Designing a nanobody against putative carboxylesterase 12

The chemical problem at this site is a mixed surface. Greasy side chains on helices and strands lie among charged residues and polar backbone groups, so a binder has to cover the former without stranding the latter away from water. The target is putative carboxylesterase 12 from flowering plants (Mesangiospermae), possibly just one domain of it, and the binder is a 121-residue nanobody. All structures and binding effects here are computed, and it would take experiments to confirm them.

Target sequence: MVCQKKLVDEVSGWLRIFDDGSVDRTWTGPPEVKFMAESVPPHEDFLDGVATRDVVADPNSGLKVRIYLPEKKADSSYDKMPVVIHFHGGGFCISRADWYMYYSTYAKLAASAGAIVVSVYLRLAPEHRLPAPCHDGYAALLWLRSLARGDSHEEWLNSHADFTRVFLIGDSSGGNIVHQVASMAGDAD

Starting nanobody: EVQLVESGGGTVQPGGSLRLSCEVSGTSISTSVVGWDRQAPGKQRELVATISSDGSTTYADSVKGRFAISRDKDKNTVYLEMNNLKPEDTAVYYCDVFERVSYNMFRLGSWGQGTQVTVSS

Here is the predicted structure of the unmutated complex.
């Protein structure tokens, strides 16, 4: 007899949690918004002024980021770009960095601001309860520092990033992560 | 310019203790978050401990109860007391000051050279 699992909780269909601890996130929303939750594959060719790649920043934990690299203009007066670390929303329990809604927004931000965007694939509840996504955010900041130190290497960031201008941004629960990571990393004057 | 000088590393047996020091110049630890990170050979850097400007501390789960971070504002120095050391604590330990420029902006430009801690079995 196959063991039947029972639904014990859900977040409006986006996340279903079963009594054996397993989860289901296969639903991508109602038809009119389904495209917003579709994963966009990385593309290293420049499309609309931006290239993207996924990088495993910490192979042991699996910390993963999506990098958006804007295409430089022919004027080479400014060789290095600020870096924006992005934390996605979804209540700490749904969404992904590679969803179209984030791709469309952060590809535009990268191209229009001339900034490298580093969007973090956050660990999600219930598999990874708080403060796990906050630690992911802090780990991403530490990873960028390791690149700046020369303790590690990432081709796009080491070639193009100005590590003296690093910004944190986030939407919804991602904004909470910005607050938590910034508090872990320093007080503002 | 910000300079950080780590010291106090060395070789100890399992169960032993060490105290690391980080002397900071060019900025005040009273208005900064100061942390200790470590990197073992072949592994990614990991957070060990932080102390914020108000004295609040955080610790990685792997070191809670064994390590204690503290500071001396008069000497602009941060310490990491490491007790009950284990072979898995072997790493280069780095002191860092995250220079927070504004609510959400950082400079990632300066840190020390690190101090080696070796726990031999």
């Amino acid at each position: 007899m196959v063991c039947q699992k029972k639904l014990v909780d859900e977040v409006s269909g986006w996340l279903r949690i079963f009594d054996d601890g397993s989860v289901d996130r296969t639903w991508t929303g109602p038809p009119e918004v389904k495209f917003m939750a579709e994963s966009v594959p990385p593309h290293e060719d420049f499309l609309d002024g931006v290239a993207t790649r996924d990088v495993v920043a910490d192979p042991n934990s699996g910390l993963k980021v999506r990098i958006y690299l804007p295409e430089k203009k022919a004027d080479s007066s400014y060789d290095k770009m600020p870096v924006v670390i992005h934390f996605h929303g979804g209540g700490f329990c749904i969404s992904r960095a590679d969803w179209y809604m984030y791709y469309s927004t952060y590809a535009k931000l990268a191209a229009s601001a001339g900034a490298i965007v580093v969007s973090v694939y956050l660990r999600l509840a219930p598999e990874h309860r708080l403060p796990a996504p906050c630690h992911d955010g802090y780990a991403a900041l530490l990873w960028l520092r390791s690149l700046a130190r020369g303790d590690s290497h990432e081709e796009w960031l080491n070639s193009h990033a100005d590590f003296t201008r690093v910004f944190l941004i986030g939407d919804s629960s991602g904004g909470n992560i910005v607050h938590q990571v910034a508090s872990m990393a320093g007080d503002a004057d | 310019e910000v300079q950080l000088v780590e010291s106090g590393g060395g070789t100890v047996q399992p169960g032993g203790s060490l105290r690391l020091s980080c002397e900071v110049s060019g900025t005040s630890i009273s208005t900064s978050v100061v942390g200790w990170d470590r990197q073992a050979p072949g592994k990614q850097r990991e957070l060990v401990a932080t102390i914020s400007s108000d004295g609040s501390t955080t610790y990685a789960d792997s070191v809670k109860g064994r390590f204690a971070i503290s500071r001396d504002k008069d000497k602009n120095t941060v310490y990491l007391e490491m007790n009950n050391l284990k072979p898995e604590d072997t790493a280069v330990y780095y002191c860092d000051v995250f220079e927070r420029v504004s609510y959400n902006m950082f400079r990632l430009g300066s840190w020390g050279q690190g101090t080696q801690v070796t726990v031999s079995s």

Numbering runs sequentially along each chain and follows no antibody scheme, so every residue numbered above 121 is the target's. Mutations are always in the binder. Each variant is made from, and compared with, the best design so far, called the parent.

T31L replaces a small polar residue in CDR1 with a larger hydrophobic one. The starting design has no reliable pose, so Thr31 has no contacts to describe. Predicted binding is about the same, and the mutation is not kept. The variant's placement is just as uncertain, leaving no structural lesson.

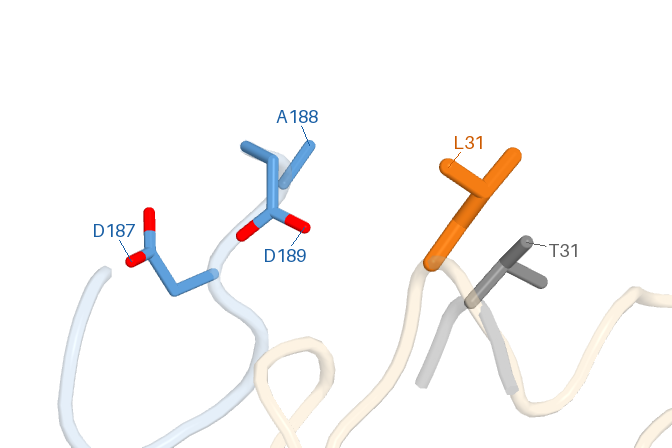
T31L with target Asp187, Ala188 and Asp189; in the close-ups, the old side chain is gray, the new one orange and the target's residues blue. Here and below, any dashes link polar atoms that lie close in one sampled model; the description keeps to bonds found in a majority of the models.

F98I exchanges an aromatic ring in CDR3 for a smaller, branched side chain, again in a parent whose contacts cannot be assigned. The variant is predicted to bind more tightly and becomes the parent. Ile98 rests against Arg145 on a target helix. Arginine has a hydrocarbon stem beneath its charged tip, and a compact aliphatic neighbor may fit there better than a ring.

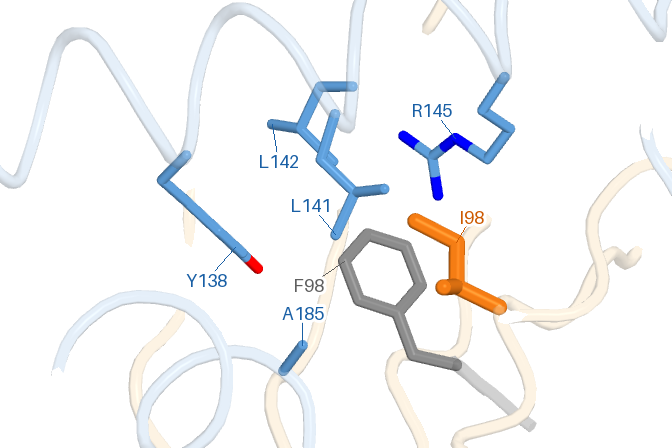
F98I with target Tyr138, Leu141, Leu142, Arg145 and Ala185.

In CDR2, S53G removes a side chain that only grazes the target's loop residues Gly186 and Asp187. It comes out ahead in the prediction and is carried forward. Gly53 makes a backbone-to-backbone hydrogen bond with target Ala185, although binder Phe106 loses contact with Ala182. Glycine's small size and flexibility probably let the two main chains approach.

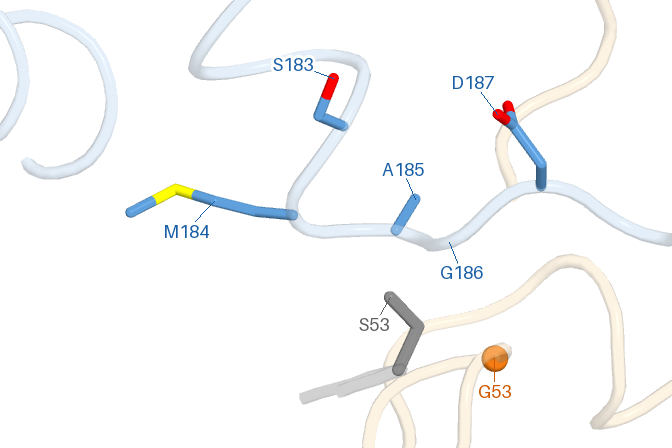
S53G with target Met184, Ala185, Gly186 and Asp187.

D96F and I98L arrive together in CDR3. Asp96 forms salt bridges with target Arg145 and Arg149, while Ile98 lies against Leu141 and Arg145. The pair is predicted to bind more weakly and is dropped. The nanobody adopts a different pose, with Phe96 on Tyr138 and Leu98 on Leu168. Losing the charge pairs could have released the old pose, but the two mutations cannot be judged separately.

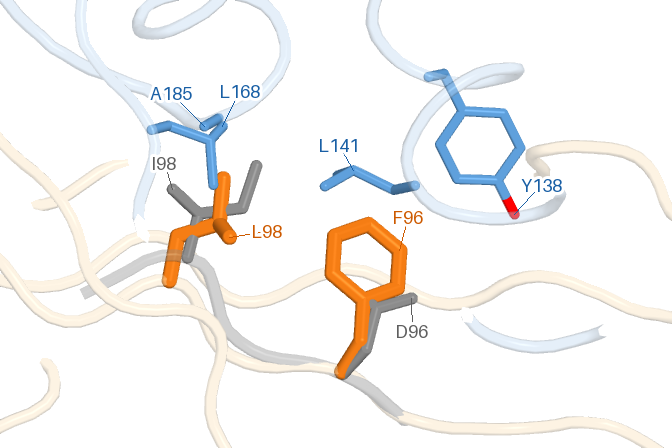
D96F and I98L with target Tyr138, Leu141, Leu168 and Ala185, the parent laid onto the variant's pose.

M105E puts a negative charge in CDR3 where methionine lies across Arg165 and Phe167 of a target strand. The prediction is essentially unchanged, so the parent stays. Glu105 still touches Phe167 but forms no salt bridge with Arg165, and binder Phe106 regains Ala182. The hydrocarbon part of glutamate may be enough to stand in for methionine here.

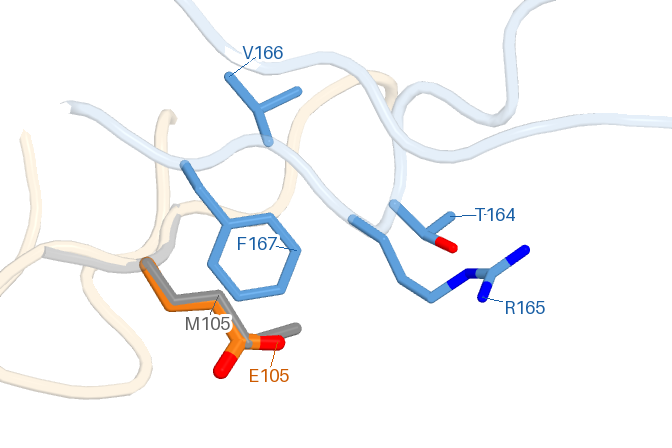
M105E with target Thr164, Arg165, Val166 and Phe167.

Ser32 in CDR1 just brushes target Ala185, and S32V makes it branched and nonpolar. This variant comes out behind in the prediction and is set aside. Val32 finds no stable contact, and the bond from binder Gly53 to Ala185 disappears, even as Arg100 reaches Ala188 and Phe106 reaches Ala182. Valine may disturb the close backbone approach around Ala185.

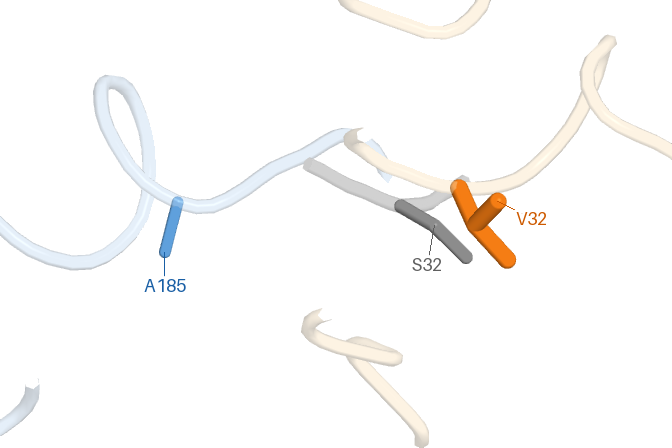
S32V with target Ala185.

Next door, V33I adds one carbon to a side chain that already sits on target Ala185. Tighter binding is predicted, and the variant becomes the parent. Ile33 keeps Ala185 and extends to Tyr138, while binder Asp54 comes against Met184. The extra length plausibly fills a nonpolar gap between two target helices.

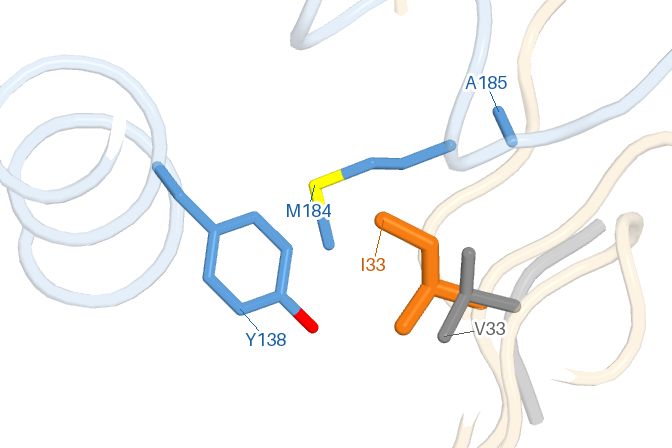
V33I with target Tyr138, Met184 and Ala185.

D96S and F106D change two CDR3 positions. Asp96 pairs with target Arg145 and Arg149. Phe106 nestles among Leu141, Leu168 and Ala185, with its backbone hydrogen-bonded to Val166. The variant is predicted to bind far more weakly and is discarded. It no longer has a dependable pose. Removing salt bridges and placing a charge among hydrophobic residues could each be costly, and their shares are unknown.

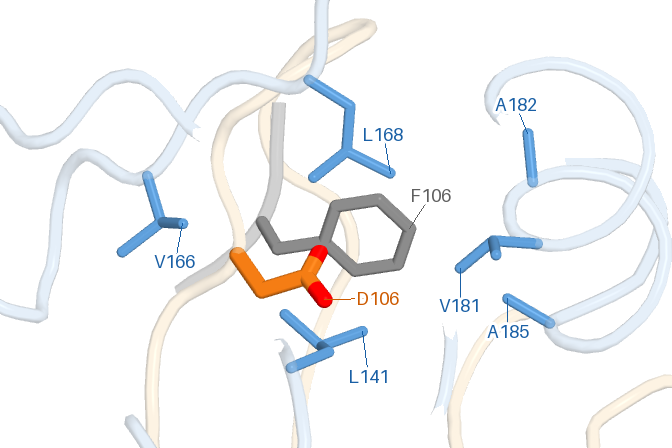
F106D with target Leu141, Val166, Leu168 and Ala185, the variant laid onto the parent's pose.

R107G strips away a CDR3 side chain that leans on target Thr164. In the prediction it comes out behind, and Arg107 stays. Gly107 makes only glancing contact with Phe163 and Thr164, and elsewhere binder Asp54 leaves Met184 and Asp96 no longer packs against Arg149. Glycine probably costs both surface contact and stiffness in this stretch.

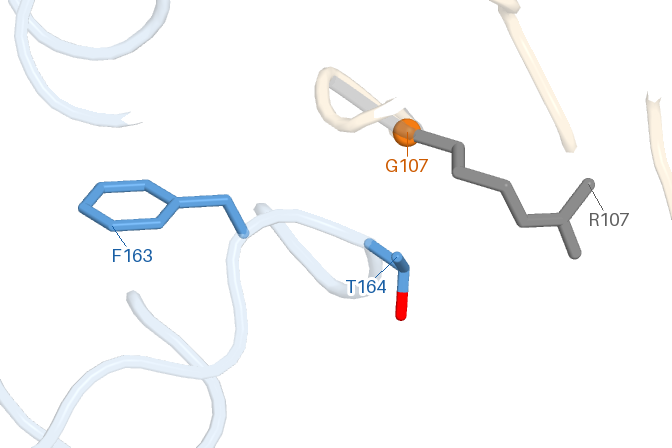
R107G with target Phe163 and Thr164.

D54R reverses a charge in CDR2, where Asp54 touches target Met184 and shares a backbone hydrogen bond with it. The variant is predicted to bind more tightly and takes over as parent. Arg54 hydrogen-bonds to the backbone of Ser183 and spreads over Ser183, Met184, Gly186 and Asp187. A long, positive side chain likely suits this helix end and its acidic loop better than another acid does. Contacts shift elsewhere too: binder Arg100 gains Gly186, Tyr103 gains His179, Trp111 leaves Ala148, and Arg45 trades its salt bridge with Asp151 for a bond to the backbone of Arg149.

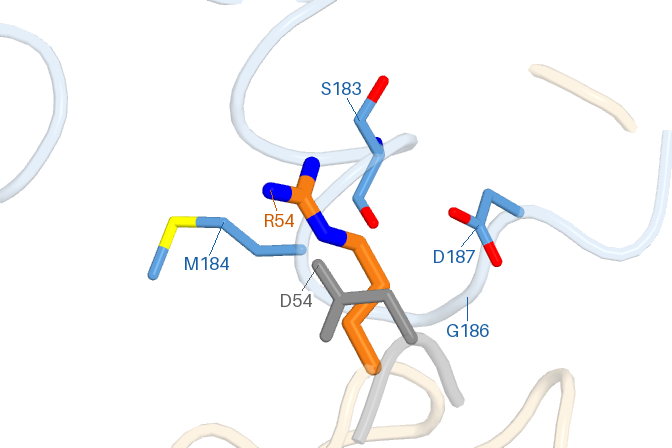
D54R with target Ser183, Met184, Gly186 and Asp187.

L108V shortens a CDR3 side chain lodged among target Leu144, Arg145, Phe163 and Val166, with a backbone hydrogen bond to Phe163. Weaker binding is predicted, so leucine is retained. Val108 keeps that bond and still touches Arg145 and Phe163, but loses Leu144 and Val166. It appears too short to fill the hydrophobic space between helix and strand.

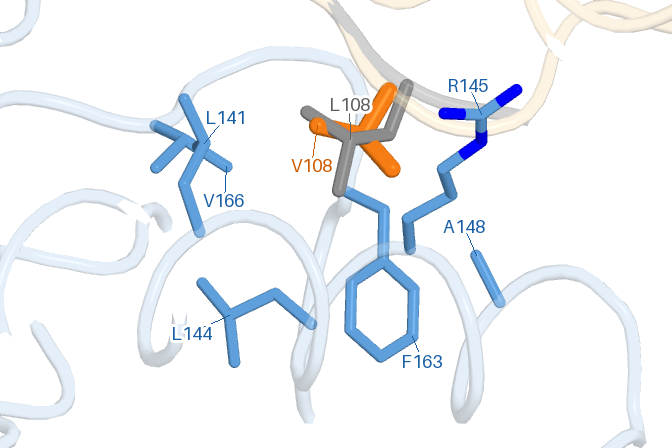
L108V with target Leu144, Arg145, Phe163 and Val166.

G109R adds a long, charged side chain to a CDR3 position that scarcely meets target Ala148. The variant comes out behind in the prediction and is not adopted. Arg109 has no lasting partner, binder Arg45 loses its bond to Arg149, and Arg54 loses its hold on Ser183 and Met184. In this setting the added bulk seems to unsettle the interface without contributing to it.

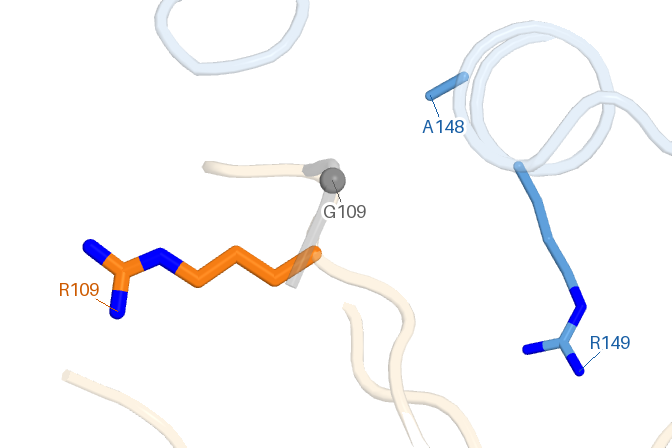
G109R with target Ala148 and Arg149.

Another variant combines G109R with S52L in CDR2. In the parent, Gly109 grazes target Ala148, while Ser52 touches Ala185 and hydrogen-bonds to the backbone of Met184. Together they come out ahead in the prediction, and both are carried forward. Leu52 and binder Ile33 now press on Met184, and Arg109 settles on Thr164. Binder Arg45 recovers its salt bridge with Asp151, while Asp37 loses one with Arg145. Since G109R alone falls behind, Leu52 makes the difference, perhaps by seating the binder more firmly on Met184. S52L is not tested alone, so whether Arg109 helps remains open.

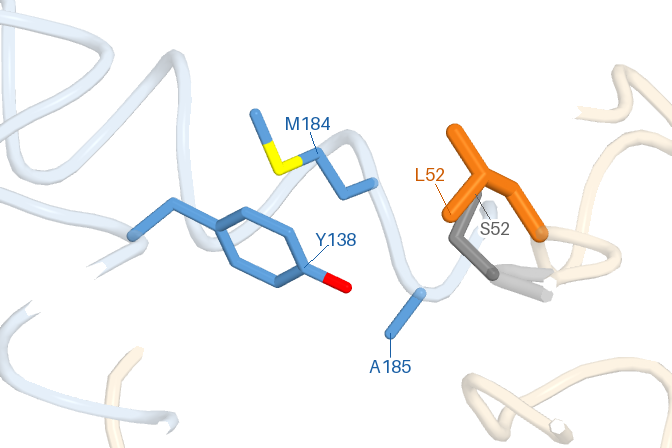
S52L with target Tyr138, Met184 and Ala185.

R100S shortens a CDR3 residue that covers target Ala182 and Ala185 and hydrogen-bonds to the backbone of Ala182. It is predicted to bind more weakly, and the parent stands. Ser100 hardly reaches Ala185, and new contacts from binder Arg54 to Ala188 and Tyr103 to His179 do not compensate. Serine probably lacks the reach for either the packing or the bond.

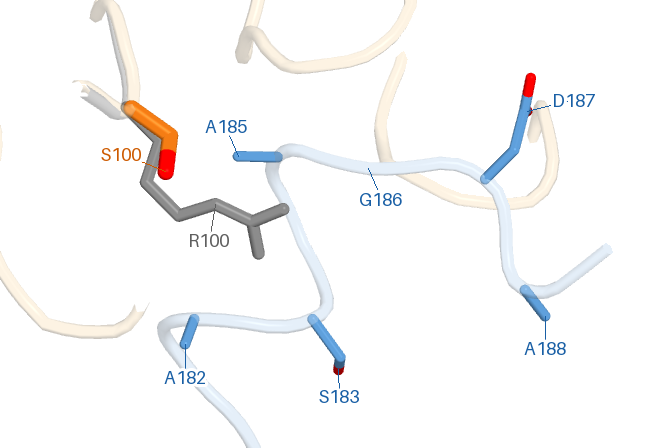
R100S with target Ala182, Ser183, Ala185 and Gly186.

R100Y offers an aromatic ring in place of the same arginine, with its packing on Ala182 and Ala185 and its bond to Ala182. This variant comes out far behind in the prediction and is also dropped. Tyr100 covers both alanines but lacks the hydrogen bond, and packing is lost between binder Asp96 and Arg145 and between Tyr103 and Val178. Both substitutions suggest a need for a long, flexible hydrogen-bond donor, though the contacts do not fully explain why tyrosine costs so much.

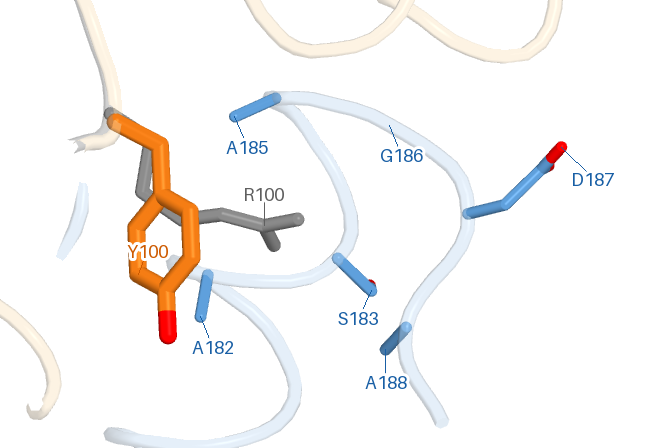
R100Y with target Ala182, Ser183, Ala185 and Gly186.

M105V and R107H make two CDR3 side chains more compact. Met105 spans target Arg165 and Phe167, and Arg107 leans on Thr164. The pair is predicted to bind more tightly and becomes the parent. Val105 keeps Phe167 and His107 keeps Thr164. Nearby, binder Asn104 gains packing on Leu168, Phe106 gains Ala182, and Arg100 bonds to the backbone of Asp187, while Tyr103 leaves Val178. Valine's preference for extended backbone may help CDR3 lie along the target strand, but neither mutation can be credited alone.

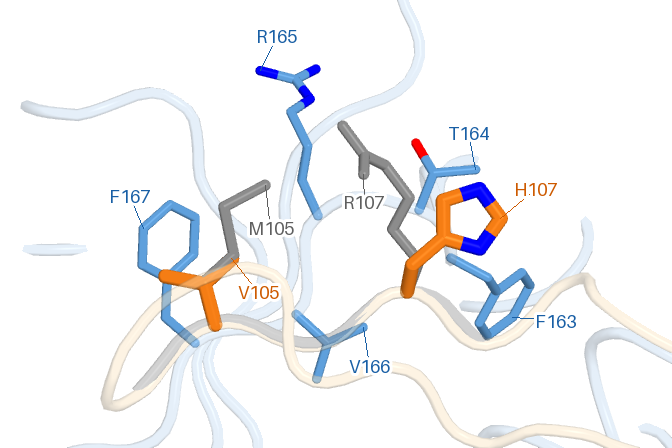
M105V and R107H with target Thr164, Arg165 and Phe167.

T50F in CDR2 and N104L in CDR3 both replace polar residues with hydrophobic ones. Thr50 is at the edge of contact with target Tyr138. Asn104 rests on Leu168 and hydrogen-bonds to its backbone through both main chain and side chain. Far weaker binding is predicted, and neither mutation is kept. Phe50 meets Tyr138, and Leu104 touches Val178 and keeps the main-chain bond, but the side-chain bond is gone. Binder Tyr103 also replaces Phe106 against Ala182. The lost bond or crowding by the new ring could be responsible.

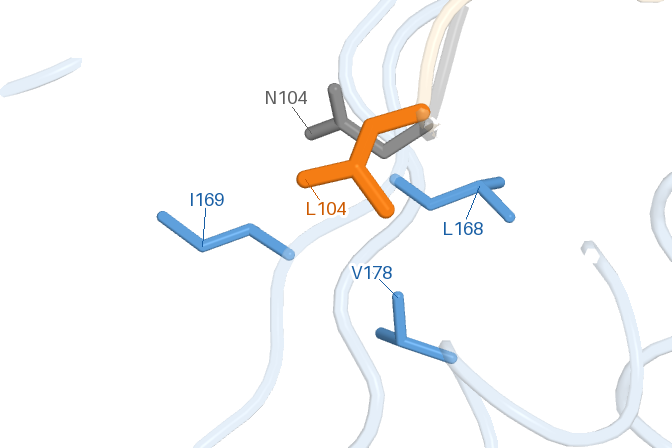
N104L with target Leu168, Ile169 and Val178.

The best design overall carries V33I, S52L, S53G, D54R, F98I, M105V, R107H and G109R. It is predicted to bind far more tightly than the start, and its modelled interface is well defined.

Final nanobody: EVQLVESGGGTVQPGGSLRLSCEVSGTSISTSIVGWDRQAPGKQRELVATILGRGSTTYADSVKGRFAISRDKDKNTVYLEMNNLKPEDTAVYYCDVIERVSYNVFHLRSWGQGTQVTVSS

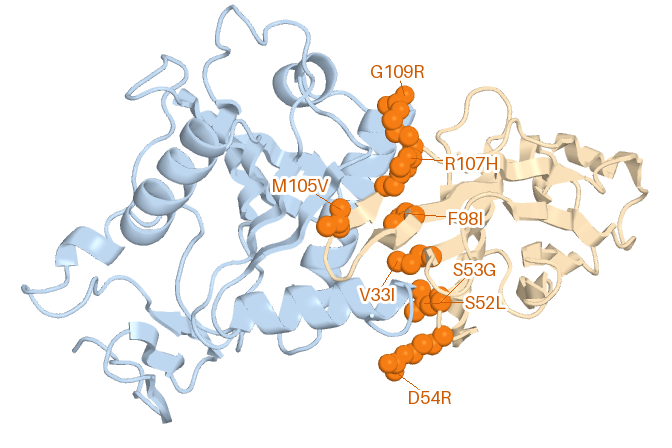
The whole final complex, with the target pale blue, the binder pale orange and the side chains that differ from the start as orange spheres.

Against this target, the predictions favor a CDR3 that runs along the exposed strand, with backbone bonds from binder Asn104, Phe106 and Leu108 to target Leu168, Val166 and Phe163. Leu108 needs its full length to reach the hydrophobic residues there. Phe106 and the side-chain bond of Asn104 look worth keeping, though each is changed only alongside another mutation. Position 105 is tolerant, while 107 does better with a side chain than with glycine.

At the helix end around target Ala182 to Asp187, the predictions favor aliphatic packing from binder Ile33 and Leu52, small residues at 32 and 53 that let the backbones meet, and arginines at 54 and 100 to engage the backbone and the acidic loop. On the other helix, they favor compact Ile98 against target Arg145, and designs that keep acidic Asp96 paired with Arg145 and Arg149. Binder framework residues Asp37, Arg45 and Trp111 complete that edge around Ala148, Arg149 and Asp151. The changes to avoid are shortening a well-seated side chain, giving up hydrogen bonds or salt bridges for hydrophobic bulk without checking the fit, and adding a large residue where it has no partner.